# A helical minibinder against UPF0235 protein CVV42_15280

A glutamine on one helix of UPF0235 protein CVV42_15280 sits where the second and third helices of a 94-residue minibinder both reach it. The target comes from unclassified Candidatus Riflebacteria, and the sequence shown may be one domain of the protein.

Target: MAAELCIKQTPEGSVIMVLAVVRSSRTEIVDLHQERCRIKVKGAPVDGEANAELTGFLAKTFGVPKSKVSLKQGQTSRQKAFLLRGLDYGQAVEILDGILNRKER

Starting binder: NEEEELKELVRKIWRKYRGSKAYKAFDRLFKNFVKENDVDDELYDKLKLKYRKFLVNFYKKYGGEEDKEIIKKYLKELKKDLEEVVEEYKKAKQ

Folding the sequences together gives this model.
């Protein structure tokens, strides 16, 4: 799995491109789809509740404080971009690759 | 500036040593440390600076070393370094 496809490097940190799958039973990373990380989002529509759920999930998943995670694109879209301030590109890629490889059976 | 130089050095280290057990172990330790310690933005920045310097120092000394005992030693050193940052931060906030 090539996590580089859905993570962009910026001066502020790493940006993860997300495809949200709402109204799921739990929040979890599924796979890569069309250069986006497909993430199930529990019980929420594609708006503010889903954005808050994703913010907390990404903070825990990538090991950054929640306040360093911000939505940059896709307030009401399933196609979202989140900035993880201070997270180096290599760290972001290795964390996501590790998750995607564990799901590969 | 110095922060940007460290970021660039860390990118080069990652490009060269990605996929190695050492790099993955250090990365995992740092991620888990932040999750396990109620880390705010300011403390995260201090921890990140220490981590970047640790990576640069490790790879400058050892390059692509994969000796398990060396990696174990430096995992312990990294954890100790991060704990010291947290302790100093908490004292400064008193």
């Amino acid at each position: 799995m090539a996590a580089e496809l859905c993570i962009k490097q910026t001066p502020e940190g790493s940006v993860i491109m997300v495809l949200a799958v709402v109204r799921s039973s739990r929040t979890e990373i599924v796979d890569l789809h069309q250069e986006r990380c497909r993430i199930k989002v529990k019980g929420a529509p594609v708006d503010g509740e889903a954005n808050a759920e994703l913010t907390g999930f990404l903070a825990k998943t990538f090991g950054v404080p929640k306040s360093k995670v911000s939505l940059k694109q896709g307030q009401t879209s399933r196609q979202k971009a989140f900035l993880l301030r201070g997270l180096d590109y290599g760290q972001a890629v290795e964390i996501l690759d590790g998750i995607l490889n564990r799901k590969e059976r | 500036n110095e922060e940007e130089e460290l970021k660039e050095l860390v990118r080069k280290i990652w490009r060269k040593y990605r996929g190695s057990k050492a790099y993955k172990a250090f990365d995992r330790l740092f991620k888990n440390f932040v999750k396990e310690n109620d880390v705010d933005d300011e403390l995260y920045d201090k921890l990140k600076l220490k981590y970047r310097k640790f990576l640069v120092n490790f790879y400058k000394k050892y390059g692509g070393e994969e000796d398990k005992e060396i990696i174990k030693k430096y995992l312990k050193e990294l954890k100790k370094d991060l704990e010291e940052v947290v302790e100093e931060y908490k004292k400064a906030k008193q």

That glutamine is the target's Gln91, and the site around it includes acidic Asp88 and Glu94 and basic Lys68 and Arg85. Every structure and effect described here comes from computer modelling, with no experimental test. Each mutant is made from, and compared with, the best binder so far, called the template.

## Charged contacts around the site

K7F is predicted to be very harmful. The binder's Lys7, on helix 1, hydrogen-bonds to the backbone of target Pro11. A phenyl ring cannot donate that bond, which may explain the result, although the mutant's placement is too uncertain to inspect.

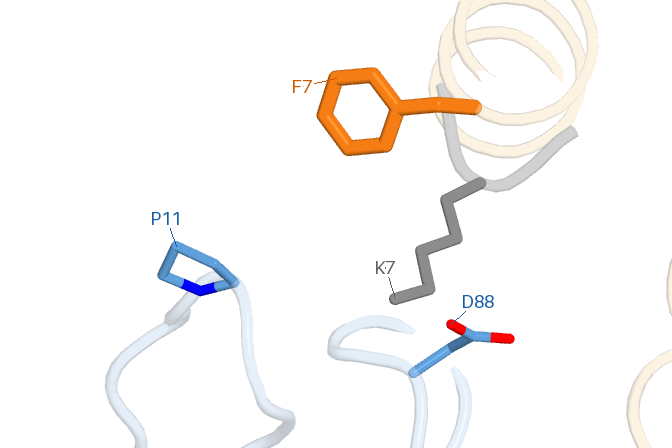
K7F laid onto the template's pose near target Pro11 and Asp88, with the old side chain gray, the new one orange and target residues blue. In every panel, a dashed line is a polar contact in that particular model; the text follows the consensus of the predictions, so the two can differ.

D41E scores far below the template. The binder's Asp41, on helix 3, hydrogen-bonds to target Ser67, packs against Lys68 and forms a salt bridge with Arg85. Glutamate keeps the charge and adds just a methylene, yet no reliable complex emerges, and the contacts do not say why.

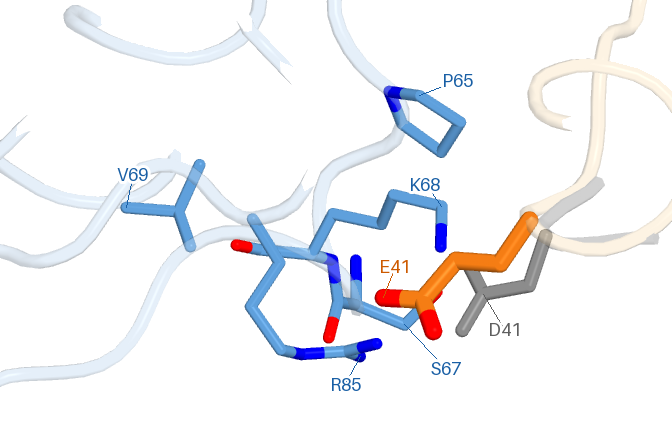
D41E laid onto the template's pose, beside target Ser67, Lys68 and Arg85.

Together, R18L and Y51T are expected to hurt badly. The binder's loop residue Arg18 forms salt bridges with target Glu4, Glu94 and Asp97, while Tyr51 on helix 3 rests against target Gln91. Leucine removes the charge and threonine removes the ring. The mutant has no dependable pose, and either mutation could be responsible.

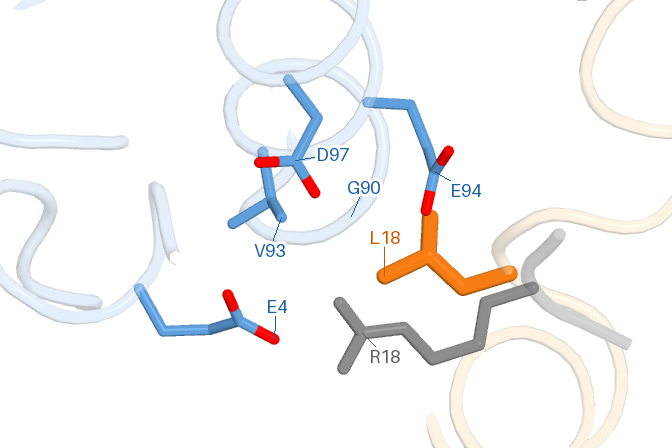
R18L laid onto the template's pose, near target Glu4, Glu94 and Asp97.

K48H is predicted to weaken binding greatly. From helix 3, the binder's Lys48 makes a salt bridge with target Asp88 and a hydrogen bond to Gln91. Histidine is shorter and mostly neutral, so it probably cannot serve both partners. The model no longer places the binder with confidence.

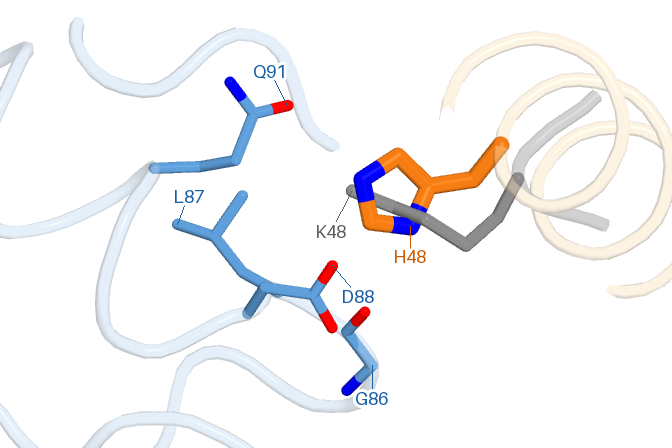
K48H beside target Asp88 and Gln91.

The pair K12E and D41A also scores far below the template, and leaves the docking uncertain. The binder's Lys12, on helix 1, has no steady target contact, whereas alanine at 41 removes the carboxylate that meets target Ser67 and Arg85. That makes D41A the likelier cause, but this mutant cannot separate the two.

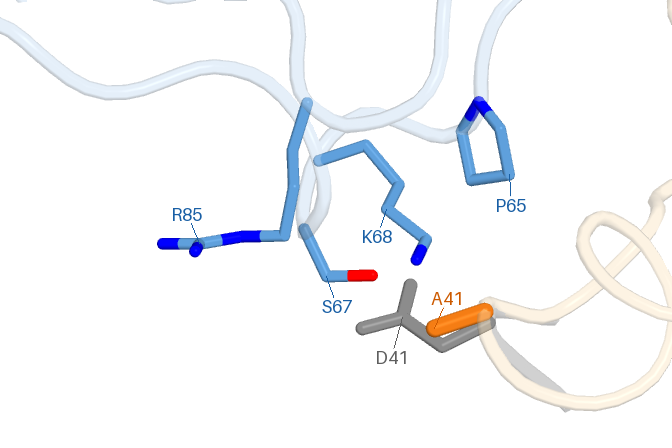
D41A beside target Ser67, Lys68 and Arg85.

## Helices 2 and 3 and the loop between them

V39F is predicted to be harmful. In the binder's loop, valine and phenylalanine alike only graze target Pro65. Elsewhere, binder Asp27 loses its hydrogen bond and packing with target Gln91, and binder Lys31 leaves target Phe62. The bulky ring may shift helix 2 while gaining nothing itself.

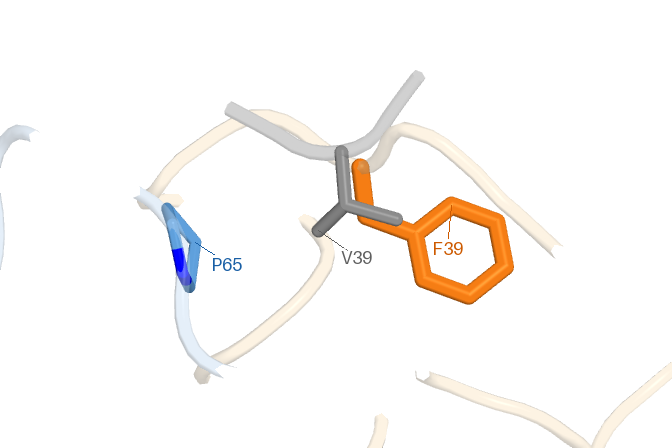
V39F near target Pro65.

Combining K35Q with D41E is predicted to strengthen binding, and this mutant becomes the template. On helix 2, the binder's Lys35 packs against target Lys60 and Gly63, whereas Gln35 hydrogen-bonds to the Lys60 backbone. A neutral amide plausibly suits a spot beside a target lysine better than another positive charge does.

Binder Glu41 keeps the aspartate's contacts with target Ser67, Lys68 and Arg85, while binder Arg18 loses its salt bridges to target Glu94 and Asp97. Since D41E alone fares so poorly, its effect appears to depend on the surrounding sequence.

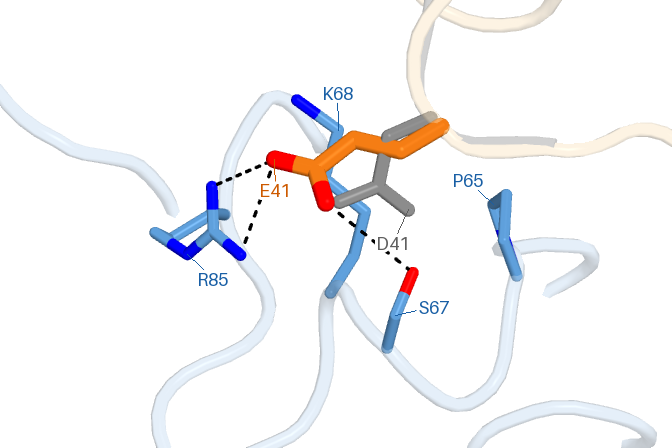
D41E beside target Pro65, Ser67, Lys68 and Arg85.

R52Q is expected to hurt a great deal. The binder's Arg52, on helix 3, hydrogen-bonds to the backbone of target Gly86 and forms a salt bridge with Asp88. Glutamine manages only a neutral hydrogen bond to Asp88.

Binder Lys48 picks up the Gly86 backbone and Arg18 regains target Glu94, but binder Asp27 loses its bond to target Gln91 and Tyr44 comes away from Gly86. Positive charge beside Asp88 seems hard to replace.

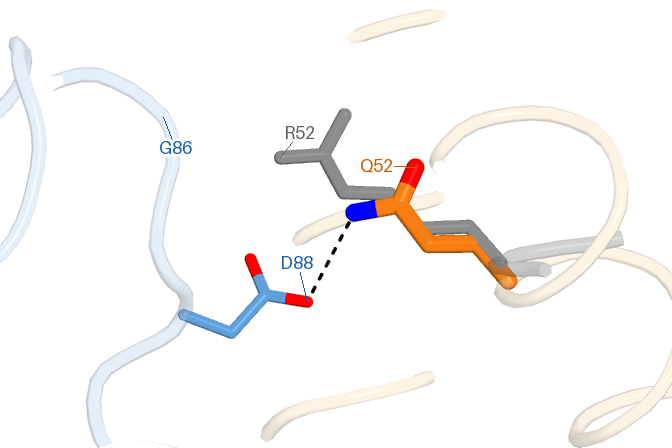
R52Q beside target Gly86 and Asp88.

N32R is predicted to be harmless but no improvement, so the template stays. Neither side chain at this helix 2 position touches the target steadily. The binder's Arg18 recovers its salt bridge with target Glu94, to no evident benefit.

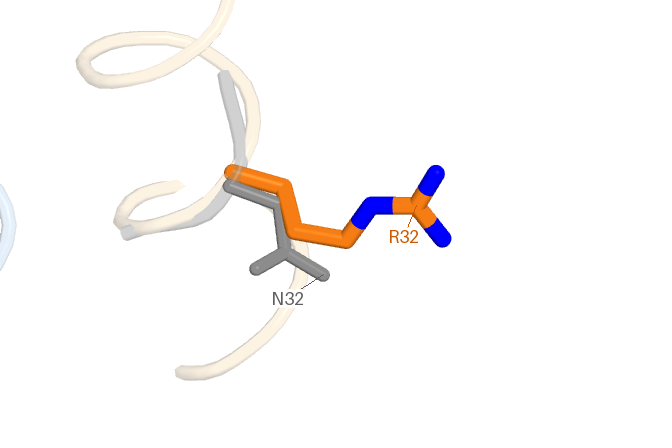
N32R, with no target residue close enough to be drawn.

Reverting position 41 with E41D scores level with the template, which keeps Glu41. Both acids make the same contacts with target Ser67, Lys68 and Arg85. This mutant differs from the starting binder only by K35Q, so the earlier gain can be traced to binder Gln35. With that glutamine present, either acid serves.

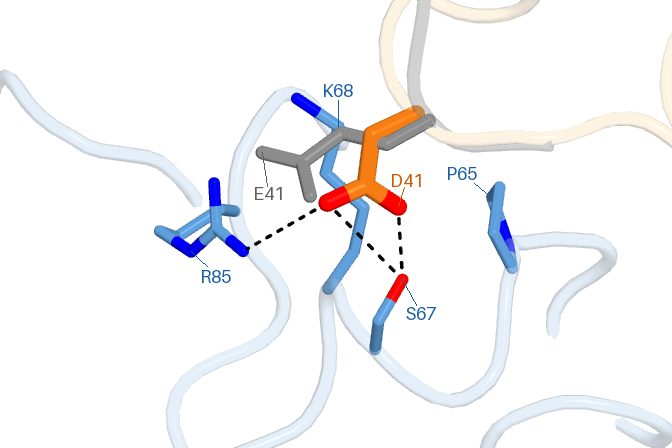
E41D beside target Ser67, Lys68 and Arg85.

## Helix 1 and the middle of helix 3

R11P leaves predicted binding about the same and is not carried forward. The binder's Arg11 hydrogen-bonds to target Gln9 in the starting design but only brushes it in this template, as does proline. Binder Lys48 gains a bond to the target's Gly86 backbone, and Tyr51 loses its packing on Gln91. Proline usually disrupts helices, so its tolerance in helix 1 deserves caution.

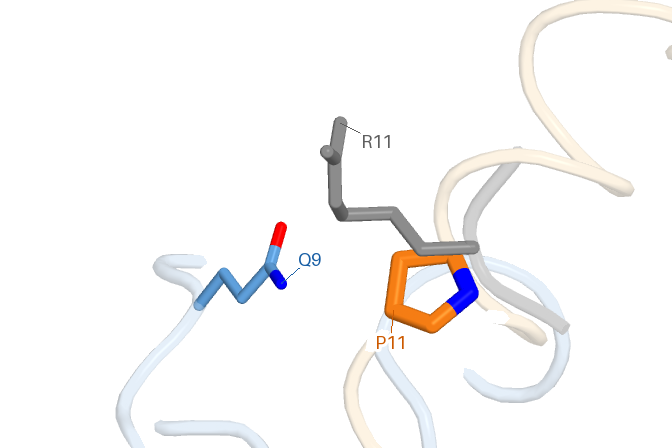
R11P near target Gln9.

V10N with K48L is predicted to be very harmful, and the complex cannot be modelled reliably. The binder's Val10, on helix 1, has only a glancing contact with target Asp88. Leucine at 48 can form neither lysine's salt bridge to Asp88 nor its hydrogen bond to Gln91. The resemblance to K48H points toward position 48, though V10N may contribute.

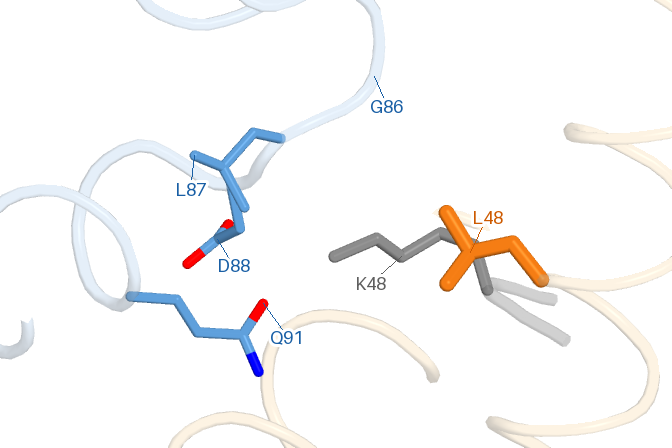
K48L beside target Asp88 and Gln91.

Y51F scores far below the template. The binder's Tyr51 packs against target Gln91, and phenylalanine removes only its hydroxyl, yet the binder no longer settles into a trustworthy pose. No hydrogen bond from that hydroxyl to the target is seen, so the contacts leave the size of this loss unexplained.

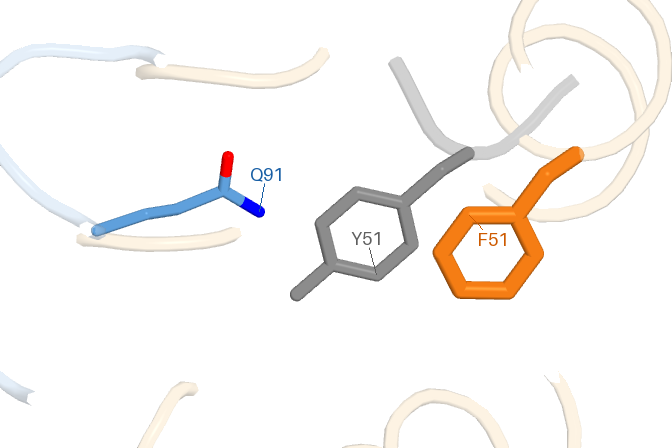
Y51F beside target Gln91.

## Along the target helix bearing Gln91

W14Y is expected to help, and it joins the template. On helix 1, the binder's Trp14 covers target Tyr89, Gly90, Val93 and Glu94 and hydrogen-bonds to Glu94. Tyrosine keeps all of this except the Val93 contact.

Meanwhile, binder Tyr23 gains packing on target Gly90 and a hydrogen bond to the Gln91 backbone, and binder Lys24 meets target Glu94. The smaller ring may let helix 2 settle closer to the target.

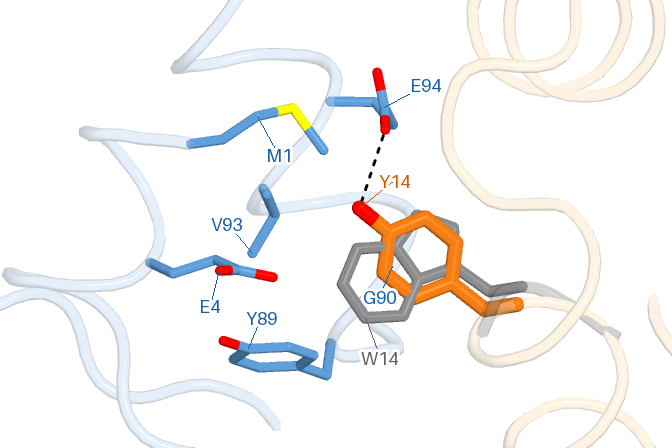
W14Y beside target Tyr89, Gly90, Val93 and Glu94.

K48Q is predicted to weaken binding. The binder's Gln48 keeps the hydrogen bond to target Gln91 and adds one to the Gly86 backbone, but the salt bridge with Asp88 is gone. Binder Tyr14 also reaches target Val93, without making up the loss. Histidine, leucine and glutamine all lack lysine's dependable positive charge, which suggests that the charge matters. Glutamine's hydrogen bonds may explain its milder penalty.

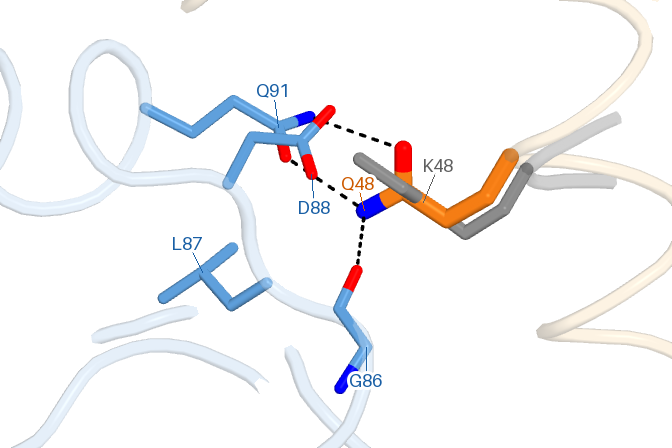
K48Q beside target Gly86, Asp88 and Gln91.

D27V scores above the template and replaces it. The binder's Asp27, on helix 2, hydrogen-bonds to target Gln91 and packs against Gln91 and Ile95. Valine gives up the bond but extends the packing to Glu94. A nonpolar side chain probably suits Ile95 better, and it removes a negative charge near Glu94.

The neighbours adjust too. Binder Tyr14 trades its contacts with target Glu94 for a hydrogen bond to Glu4 and packing on Val93. Binder Lys48 gains a bond to the target's Gly86 backbone, while Tyr23 loses its bond to the Gln91 backbone.

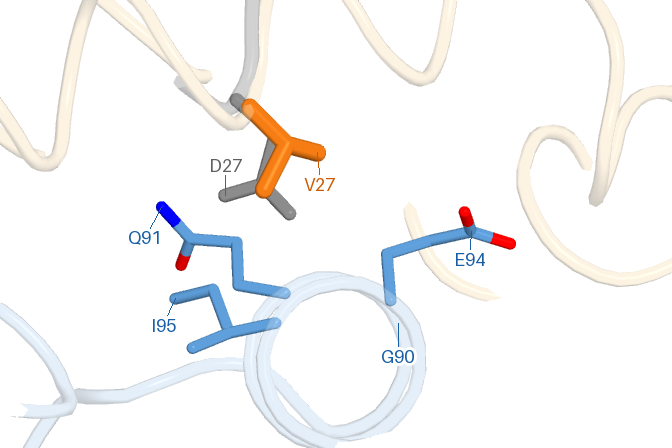
D27V beside target Gln91, Glu94 and Ile95.

G19Y is predicted to make little difference, and the template keeps glycine. The backbone of the binder's loop residue Gly19 hydrogen-bonds to target Glu94, whereas tyrosine packs against target Met1 instead. The exchange appears roughly even.

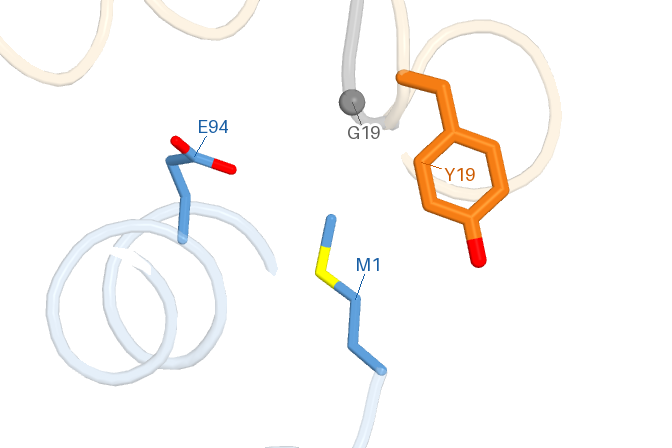
G19Y near target Met1 and Glu94.

## The interface as a whole

The best design carries W14Y, D27V, K35Q and D41E. It scores far above the starting binder, and its interface is predicted with confidence.

Final binder: NEEEELKELVRKIYRKYRGSKAYKAFVRLFKNFVQENDVDEELYDKLKLKYRKFLVNFYKKYGGEEDKEIIKKYLKELKKDLEEVVEEYKKAKQ

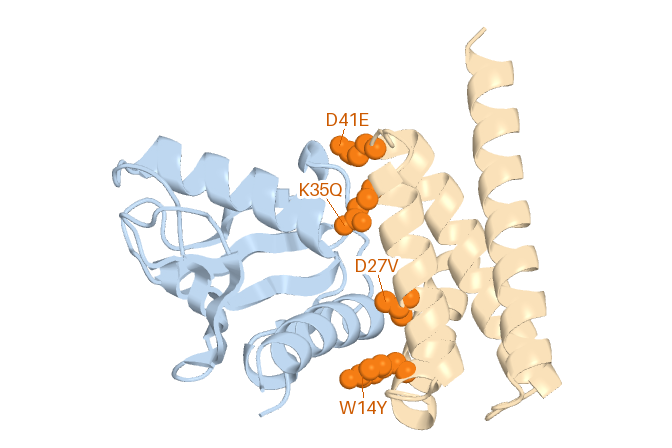
The final complex, with the target pale blue, the binder pale orange and the side chains that differ from the start as orange spheres.

The predictions favor positive charges at binder positions 48 and 52, where lysine and arginine meet target Asp88 and the Gly86 backbone. They also favor keeping Lys7 by the target's Pro11 backbone and Tyr51, hydroxyl included, against Gln91. Position 41 appears to want an acid facing target Ser67, Lys68 and Arg85, and either length works once position 35 offers a glutamine to the target's Lys60 backbone.

Along the target's Gln91 helix, the predictions prefer tyrosine to tryptophan at binder position 14, and valine to aspartate at 27. Positions 11, 19 and 32 tolerate the substitutions tried but gain nothing from them. The changes to avoid are neutral residues at 48 or 52, phenylalanine at 7, 39 or 51, and glutamate at 41 while 35 remains lysine.